Target, a DUF433 domain-containing protein from Bacteroidota: MEAIFENKLTVGDGIYTVPDMAKILRLPYSKVNRWLNKYWDDRLGKEFQGQYSWRVESTRAVGFHTLVEFYVMVQFAEAGVKPNAVLRAHIELGKNFNTIYPFAKREIIENIKTDGKKIFFEYDGQSITLDGSKQLNLDFIKLFFKKLEFDDELLASKLWPVGKEKPIVCDPHHKFGQPTIVGTNIQTEVLYRLFKSNEPVDFIAGLYDLTEEEVQEAINFHNPIAA

Starting nanobody (VHH): QVQLQESGGGLVQAGGSLRLSCAASGSINFVLGTDWDRQAPGKQRELVATINFAGITKYADSVKGRFTISRDNAKNTVYLQMNSLKPEDTAVYYCNAKILGEDYDSRAYWGQGTQVTVSS

This is the structural model for those sequences.
């Protein structure tokens, strides 16, 4: 028996319902729900004897590191990597690094490559294919590092859903990890709902002591066409 | 419609106590988490205390040991018990919550704030 882990929801872990994940990751609700149930809770949960989500009435919630791992899995899917290959890599890396969140660890993410079919992990100066063969690296993943920050413990600590150059951040220590204007406790959803209620951008900005540009970026995040 | 209403603010002497309440009403399925923030004149809003749906809490260092956040799920109400109050605790206190509605979507909600004034 591997060491028993306890995946308890704590303050600072964020609270992301399936609709939250869908909005943040720009994915259909049904896809998020299916992937969470089938791949994380069923497949990975059984492998690590734990749970990645919690039922909250008729929906499910996850913590920040599961959200980050969904983000990483989306990057692999966009590169053409099949879910089974990603899950095998997750399981192998999780066992080797003794973690249920390998895709949230900087050391692991920095060394993962793909050619669209296979996932490669660099170890001790060599590339190892996570399907049991060795191959040379292809450097595709570094673009998503533009959206992830890591703490001193080398775990993902913030997600910037529209890039670090925009003032919108998901920090699990603020507002349960919901998107906020960086450096504040002001949720982008709050700004957007005021805008949708026909309040002018300059009024909203004054109300929250924000710039009009910050308010406009919150609006753009929730309605990309407006950008 | 979901609304949050703060209550329990007021004027109190240093060393005194107040209990703030944040009551959620309307089409509520479940309260996922609640924060108490405060904003003193000329200062930025800061987190004071937070509680999630599992009952786990966290406090700002400036209030640890003096303030306690708690909840009553049957009443959809979260409390902030403030003991040993100091003049620097003077601020408008805001309740903010993430609430799963009866439509099964979760959204942020906020109150209008309640004034706490601690006289020396």

The target site combines a nonpolar patch (Leu9, Val11, Ile15, Trp54, Val56), a loop at Glu57 to Thr59, and a mixed surface including Asp20, Lys175, Phe176, Glu189 and Arg193. Numbering is sequential along each chain, with no antibody scheme. Structures and outcomes alike come from a model's assessment of the interface, and nothing is measured in the lab. Each candidate edits the parent, the best nanobody so far.

## Candidate 1

Glycine 33 to methionine with lysine 98 to histidine is predicted to diminish binding sharply. In the parent, Gly33 grazes target Phe176, while Lys98 forms a salt bridge with target Asp20 and a hydrogen bond to Gln178. Histidine, shorter and mostly neutral, probably cannot replace that lysine. The variant has no reliable pose to inspect, and the parent stays.

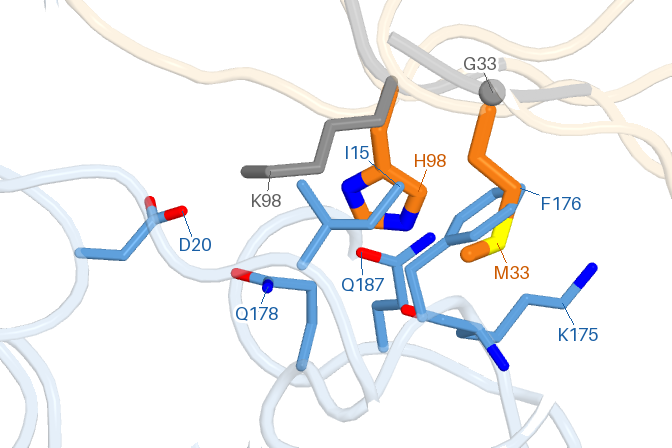
Glycine 33 to methionine and lysine 98 to histidine, overlaid on the parent's pose near target Asp20 and Phe176, with old side chains gray, new ones orange and target residues blue. The close-ups each come from a single predicted structure, whose polar contacts are dashed; a bond that most other predictions lack is treated as absent in the text.

## Candidate 2

With leucine 32 and glycine 33 both changed to phenylalanine, predicted binding diminishes greatly. The parent's Leu32 rests against target Ile15 and Val56. A ring may fit poorly there, or adjacent rings may crowd CDR1, but the model cannot place the variant confidently.

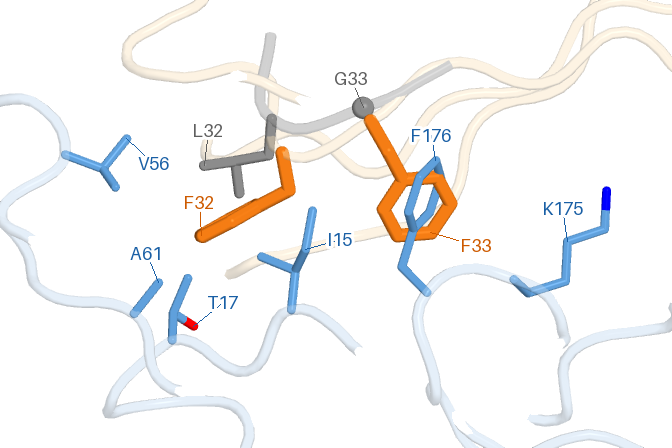
Leucine 32 and glycine 33 to phenylalanine, overlaid on the parent's pose near target Ile15, Val56 and Phe176.

## Candidate 3

Phenylalanine 53 to valine plus alanine 108 to threonine is expected to diminish binding severely, leaving no dependable pose. The parent's Phe53 lies against target Leu9, Ile15, Trp54 and Val56, a patch valine would cover less fully. Its Ala108 backbone hydrogen-bonds to target Glu189 and Arg193, an arrangement that branched threonine might disturb.

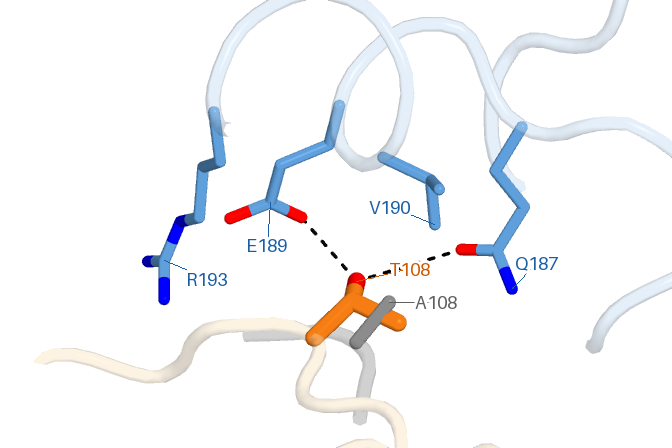
Alanine 108 to threonine, beside target Glu189, Val190 and Arg193.

## Candidate 4

Changing glycine 33 to proline and phenylalanine 53 to tryptophan brings a steep predicted drop in binding, and the pose becomes uncertain. Proline restricts the CDR1 backbone, while tryptophan may be too large for the space beside target Leu9 and Ile15. Either could be responsible.

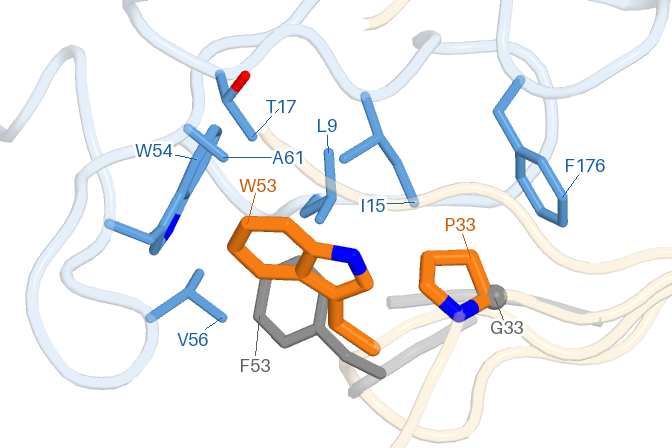
Glycine 33 to proline and phenylalanine 53 to tryptophan, overlaid on the parent's pose near target Leu9, Ile15 and Phe176.

## Candidate 5

Asparagine 52 to serine with leucine 100 to threonine is predicted to diminish binding heavily. The parent's Asn52 only skims the target, whereas Leu100 leans on target Glu57 and Thr59. Smaller, more polar threonine could lose that packing, though no trustworthy pose emerges to check.

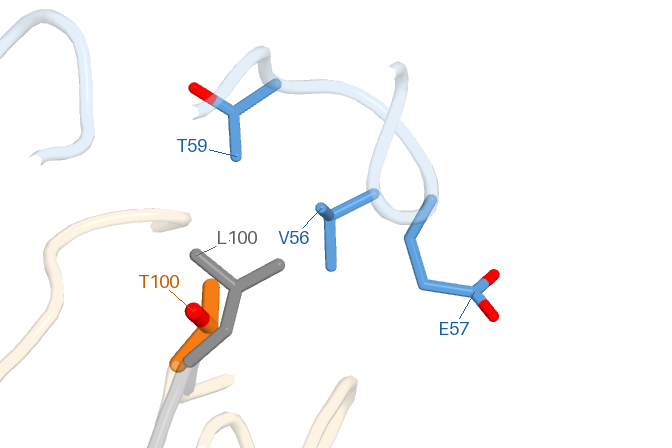
Leucine 100 to threonine, overlaid on the parent's pose near target Val56, Glu57 and Thr59.

## Candidate 6

For phenylalanine 53 to leucine and lysine 58 to arginine, modelled binding diminishes markedly, with no settled pose. Leucine stays nonpolar but lacks the flat ring, so shape may matter at 53. Arginine keeps its predecessor's charge but brings a broader tip to the contact with target Val11.

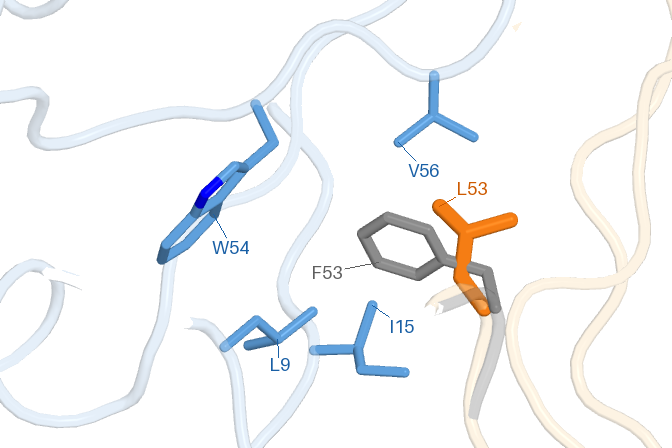
Phenylalanine 53 to leucine, overlaid on the parent's pose near target Leu9, Ile15, Trp54 and Val56.

## Candidate 7

Leucine 32 to phenylalanine together with phenylalanine 53 to valine is predicted to diminish binding drastically. Both parent residues touch target Ile15 and Val56, and enlarging one apparently does not compensate for shrinking the other. The variant's placement is unresolved, and the starting nanobody remains the parent.

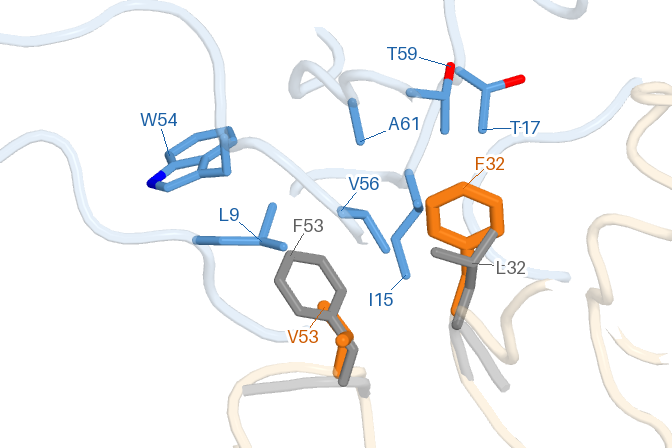
Leucine 32 to phenylalanine and phenylalanine 53 to valine, overlaid on the parent's pose near target Ile15 and Val56.

## Candidate 8

Asparagine 29 to glutamine with tyrosine 109 to tryptophan is predicted to boost binding. Where Asn29 rested against target Glu57, the longer Gln29 hydrogen-bonds to target Ser58. Trp109, like the tyrosine, only brushes target Arg193. Elsewhere, the nanobody's Lys58 gains a hydrogen bond to target His173, and its Lys98 meets target Ile15. The new bonds may explain the gain, though neither edit is tested alone. Both carry forward.

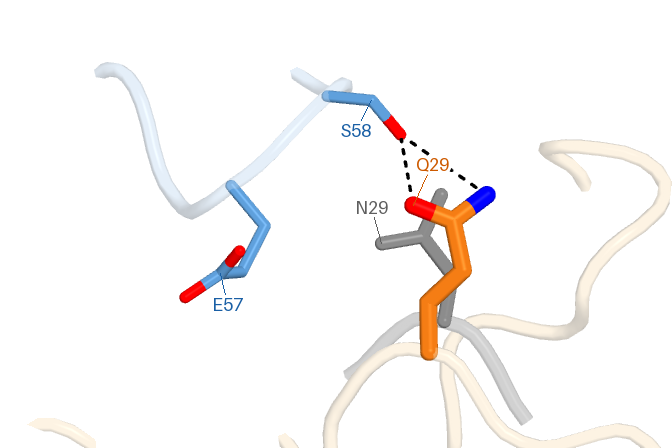
Asparagine 29 to glutamine, beside target Glu57 and Ser58.

## Candidate 9

Predicted binding diminishes sharply with phenylalanine 53 to arginine and serine 106 to threonine, and no convincing pose remains. Arginine would bring charge into the target's nonpolar patch. Threonine keeps the hydroxyl with which the parent's Ser106 bonds to target Thr17, but its extra methyl could interfere.

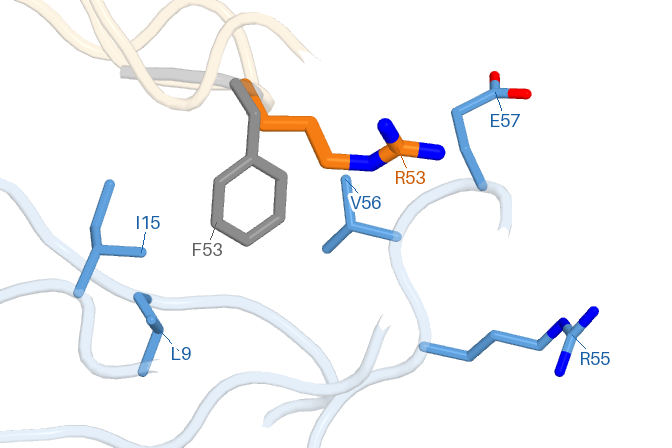
Phenylalanine 53 to arginine, overlaid on the parent's pose near target Leu9, Ile15 and Val56.

## Candidate 10

Phenylalanine 53 to leucine, now with leucine 100 to proline, is expected to diminish binding greatly. Besides removing the ring, the pair may bend CDR3 where Leu100 meets target Thr59. With the pose in doubt, the cause stays open.

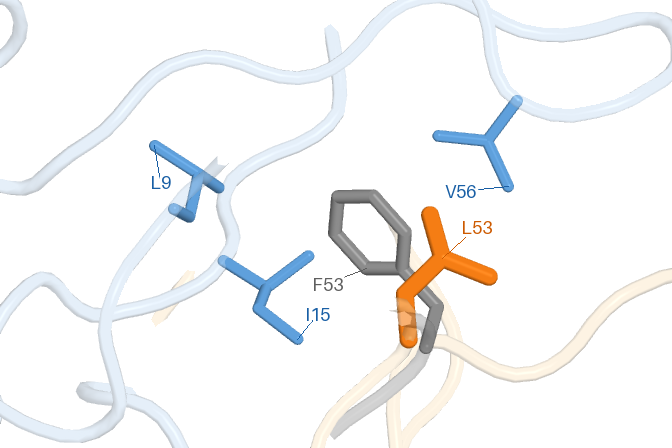
Phenylalanine 53 to leucine, overlaid on the parent's pose near target Leu9, Ile15 and Val56.

## Candidate 11

Glutamine 29 to proline and arginine 107 to glutamate produce a large predicted loss of binding and no credible pose. Proline cannot make the glutamine's side-chain hydrogen bond to target Ser58. The parent's Arg107 is only lightly in touch with target Glu189 and Arg193, so reversing its charge could trade one repulsion for another.

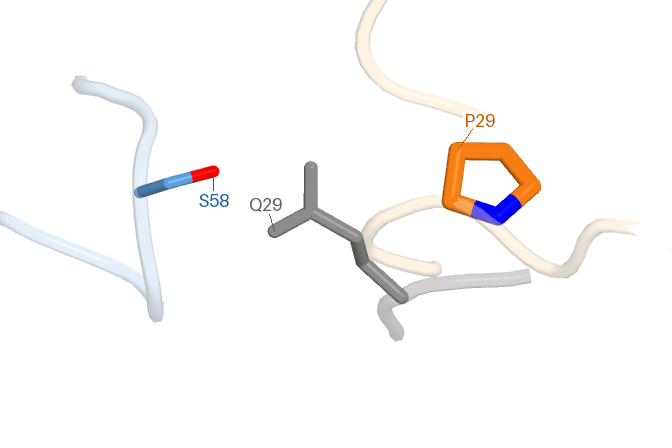
Glutamine 29 to proline, overlaid on the parent's pose near target Ser58.

## Candidate 12

The pairing of phenylalanine 53 to asparagine and lysine 98 to arginine is predicted to diminish binding severely. A small amide likely suits the nonpolar patch poorly. Arginine preserves charge, but perhaps not the geometry linking Lys98 to target Asp20 and Gln178. The model finds no firm pose, and candidate 8 remains the parent.

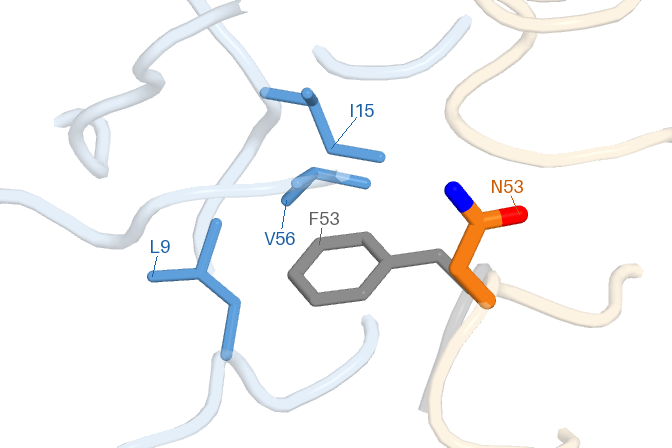
Phenylalanine 53 to asparagine, overlaid on the parent's pose near target Leu9, Ile15 and Val56.

## Candidate 13

Glycine 33 to phenylalanine with asparagine 52 to glutamine boosts predicted binding. Both positions previously made only glancing contact. Phe33 now nestles against target Lys175, Phe176 and Gln178, and Gln52 also reaches Phe176. The nanobody's Leu32 gains target Thr17, while its Thr50 loses target Val11 and its Phe53 loses target Val56.

Filling the space around Phe176 plausibly outweighs those losses, and both edits are kept. Candidate 2 also carried Phe33, which suggests that Phe32 was the problem there or that Phe33 needs Gln52.

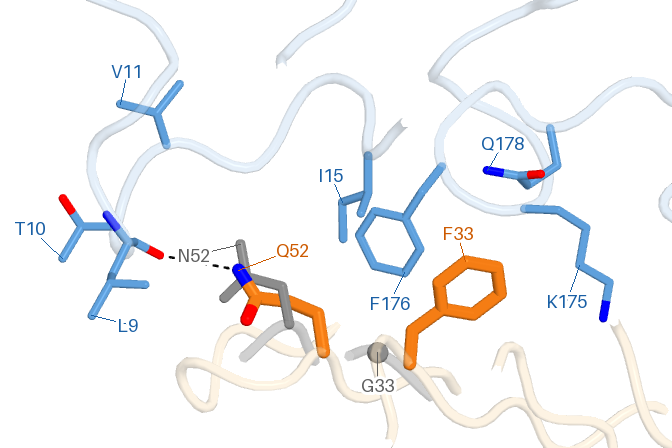
Glycine 33 to phenylalanine and asparagine 52 to glutamine, beside target Leu9, Lys175, Phe176 and Gln178.

## Candidate 14

With phenylalanine 30 to valine and phenylalanine 53 to aspartate, binding is predicted to diminish steeply, and the pose is unreliable. The parent's Phe30 covers target Val56 and Glu57, and its Phe53 meets target Leu9 and Trp54. Removing both rings and adding a charge probably undermines that packing.

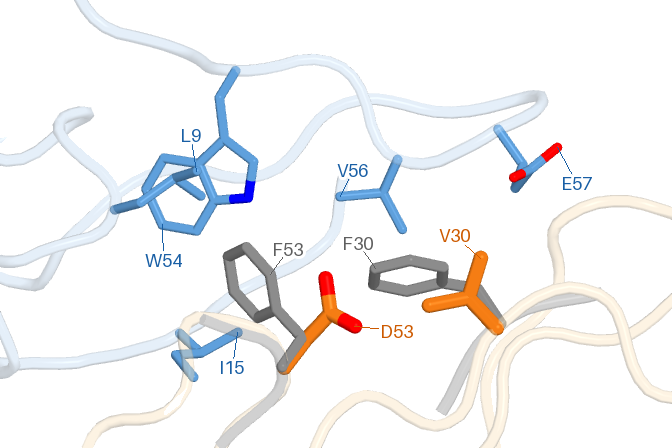
Phenylalanine 30 to valine and phenylalanine 53 to aspartate, overlaid on the parent's pose near target Leu9, Trp54 and Val56.

## Candidate 15

Phenylalanine 33 to leucine plus serine 106 to histidine greatly diminishes predicted binding, without a well-defined pose. Leucine may fill the space beside target Phe176 less well, and histidine may be too bulky for the serine's close hydrogen bond to target Thr17. Candidate 13 remains the parent.

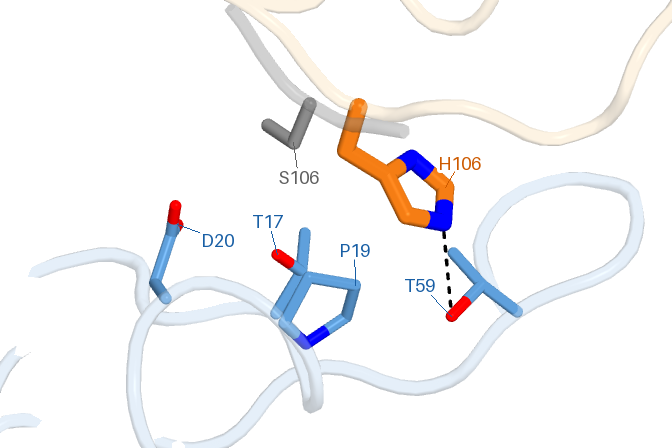
Serine 106 to histidine, beside target Thr17, Pro19 and Asp20.

## Candidate 16

Isoleucine 56 to valine with tyrosine 104 to arginine is predicted to boost binding. The isoleucine touched target Thr10, and the smaller valine meets both Thr10 and Val11. Arg104 keeps the tyrosine's packing on target Ser58 and adds a hydrogen bond to its backbone. Either change could account for the gain, and both are kept.

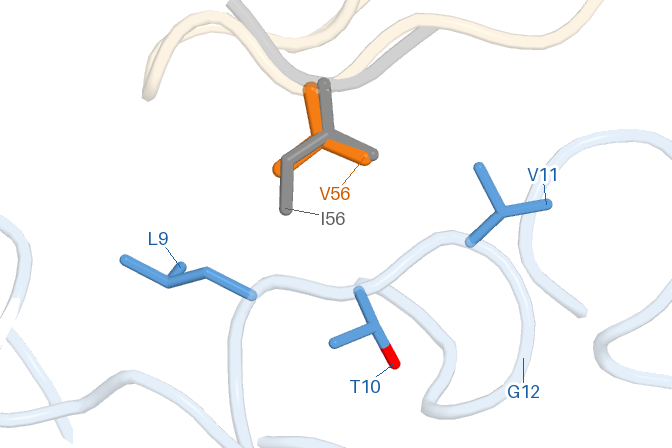
Isoleucine 56 to valine, beside target Thr10 and Val11.

## What the target wants

Candidate 16 is the best overall, with a confidently modelled interface and far stronger predicted binding than the start: QVQLQESGGGLVQAGGSLRLSCAASGSIQFVLFTDWDRQAPGKQRELVATIQFAGVTKYADSVKGRFTISRDNAKNTVYLQMNSLKPEDTAVYYCNAKILGEDRDSRAWWGQGTQVTVSS

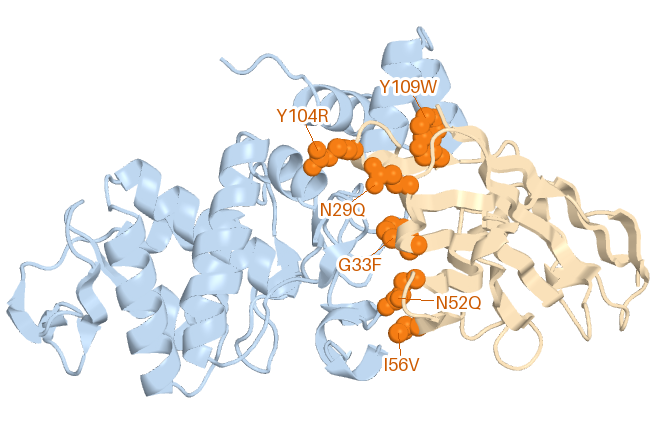
The final complex, with the target pale blue, the nanobody pale orange and side chains that differ from the start as orange spheres.

The predictions favor nanobody Phe30, Leu32 and Phe53 against the target's nonpolar patch, with valine at 56 beside target Val11. They also favor Phe33 with Gln52 around target Phe176, and long hydrogen-bonding side chains, Gln29 and Arg104, at target Ser58. Trp109 and Trp110 lie against target Arg193.

Charge pairing supports this packing: nanobody Lys98 meets target Asp20 and Glu189, Asp35 and Asp37 meet target Lys175, and Asp105 meets target Lys23. The favored designs keep small residues at 106 and 108 for close hydrogen bonds, and leucine at 100 against target Thr59.

Above all, the predictions argue against replacing Phe53, since every replacement, whether smaller, larger, polar or charged, accompanies a large loss. They also discourage replacing Lys98, enlarging Leu32 and introducing proline at 29, 33 or 100. Because all edits come in pairs, these preferences for individual positions remain inferences.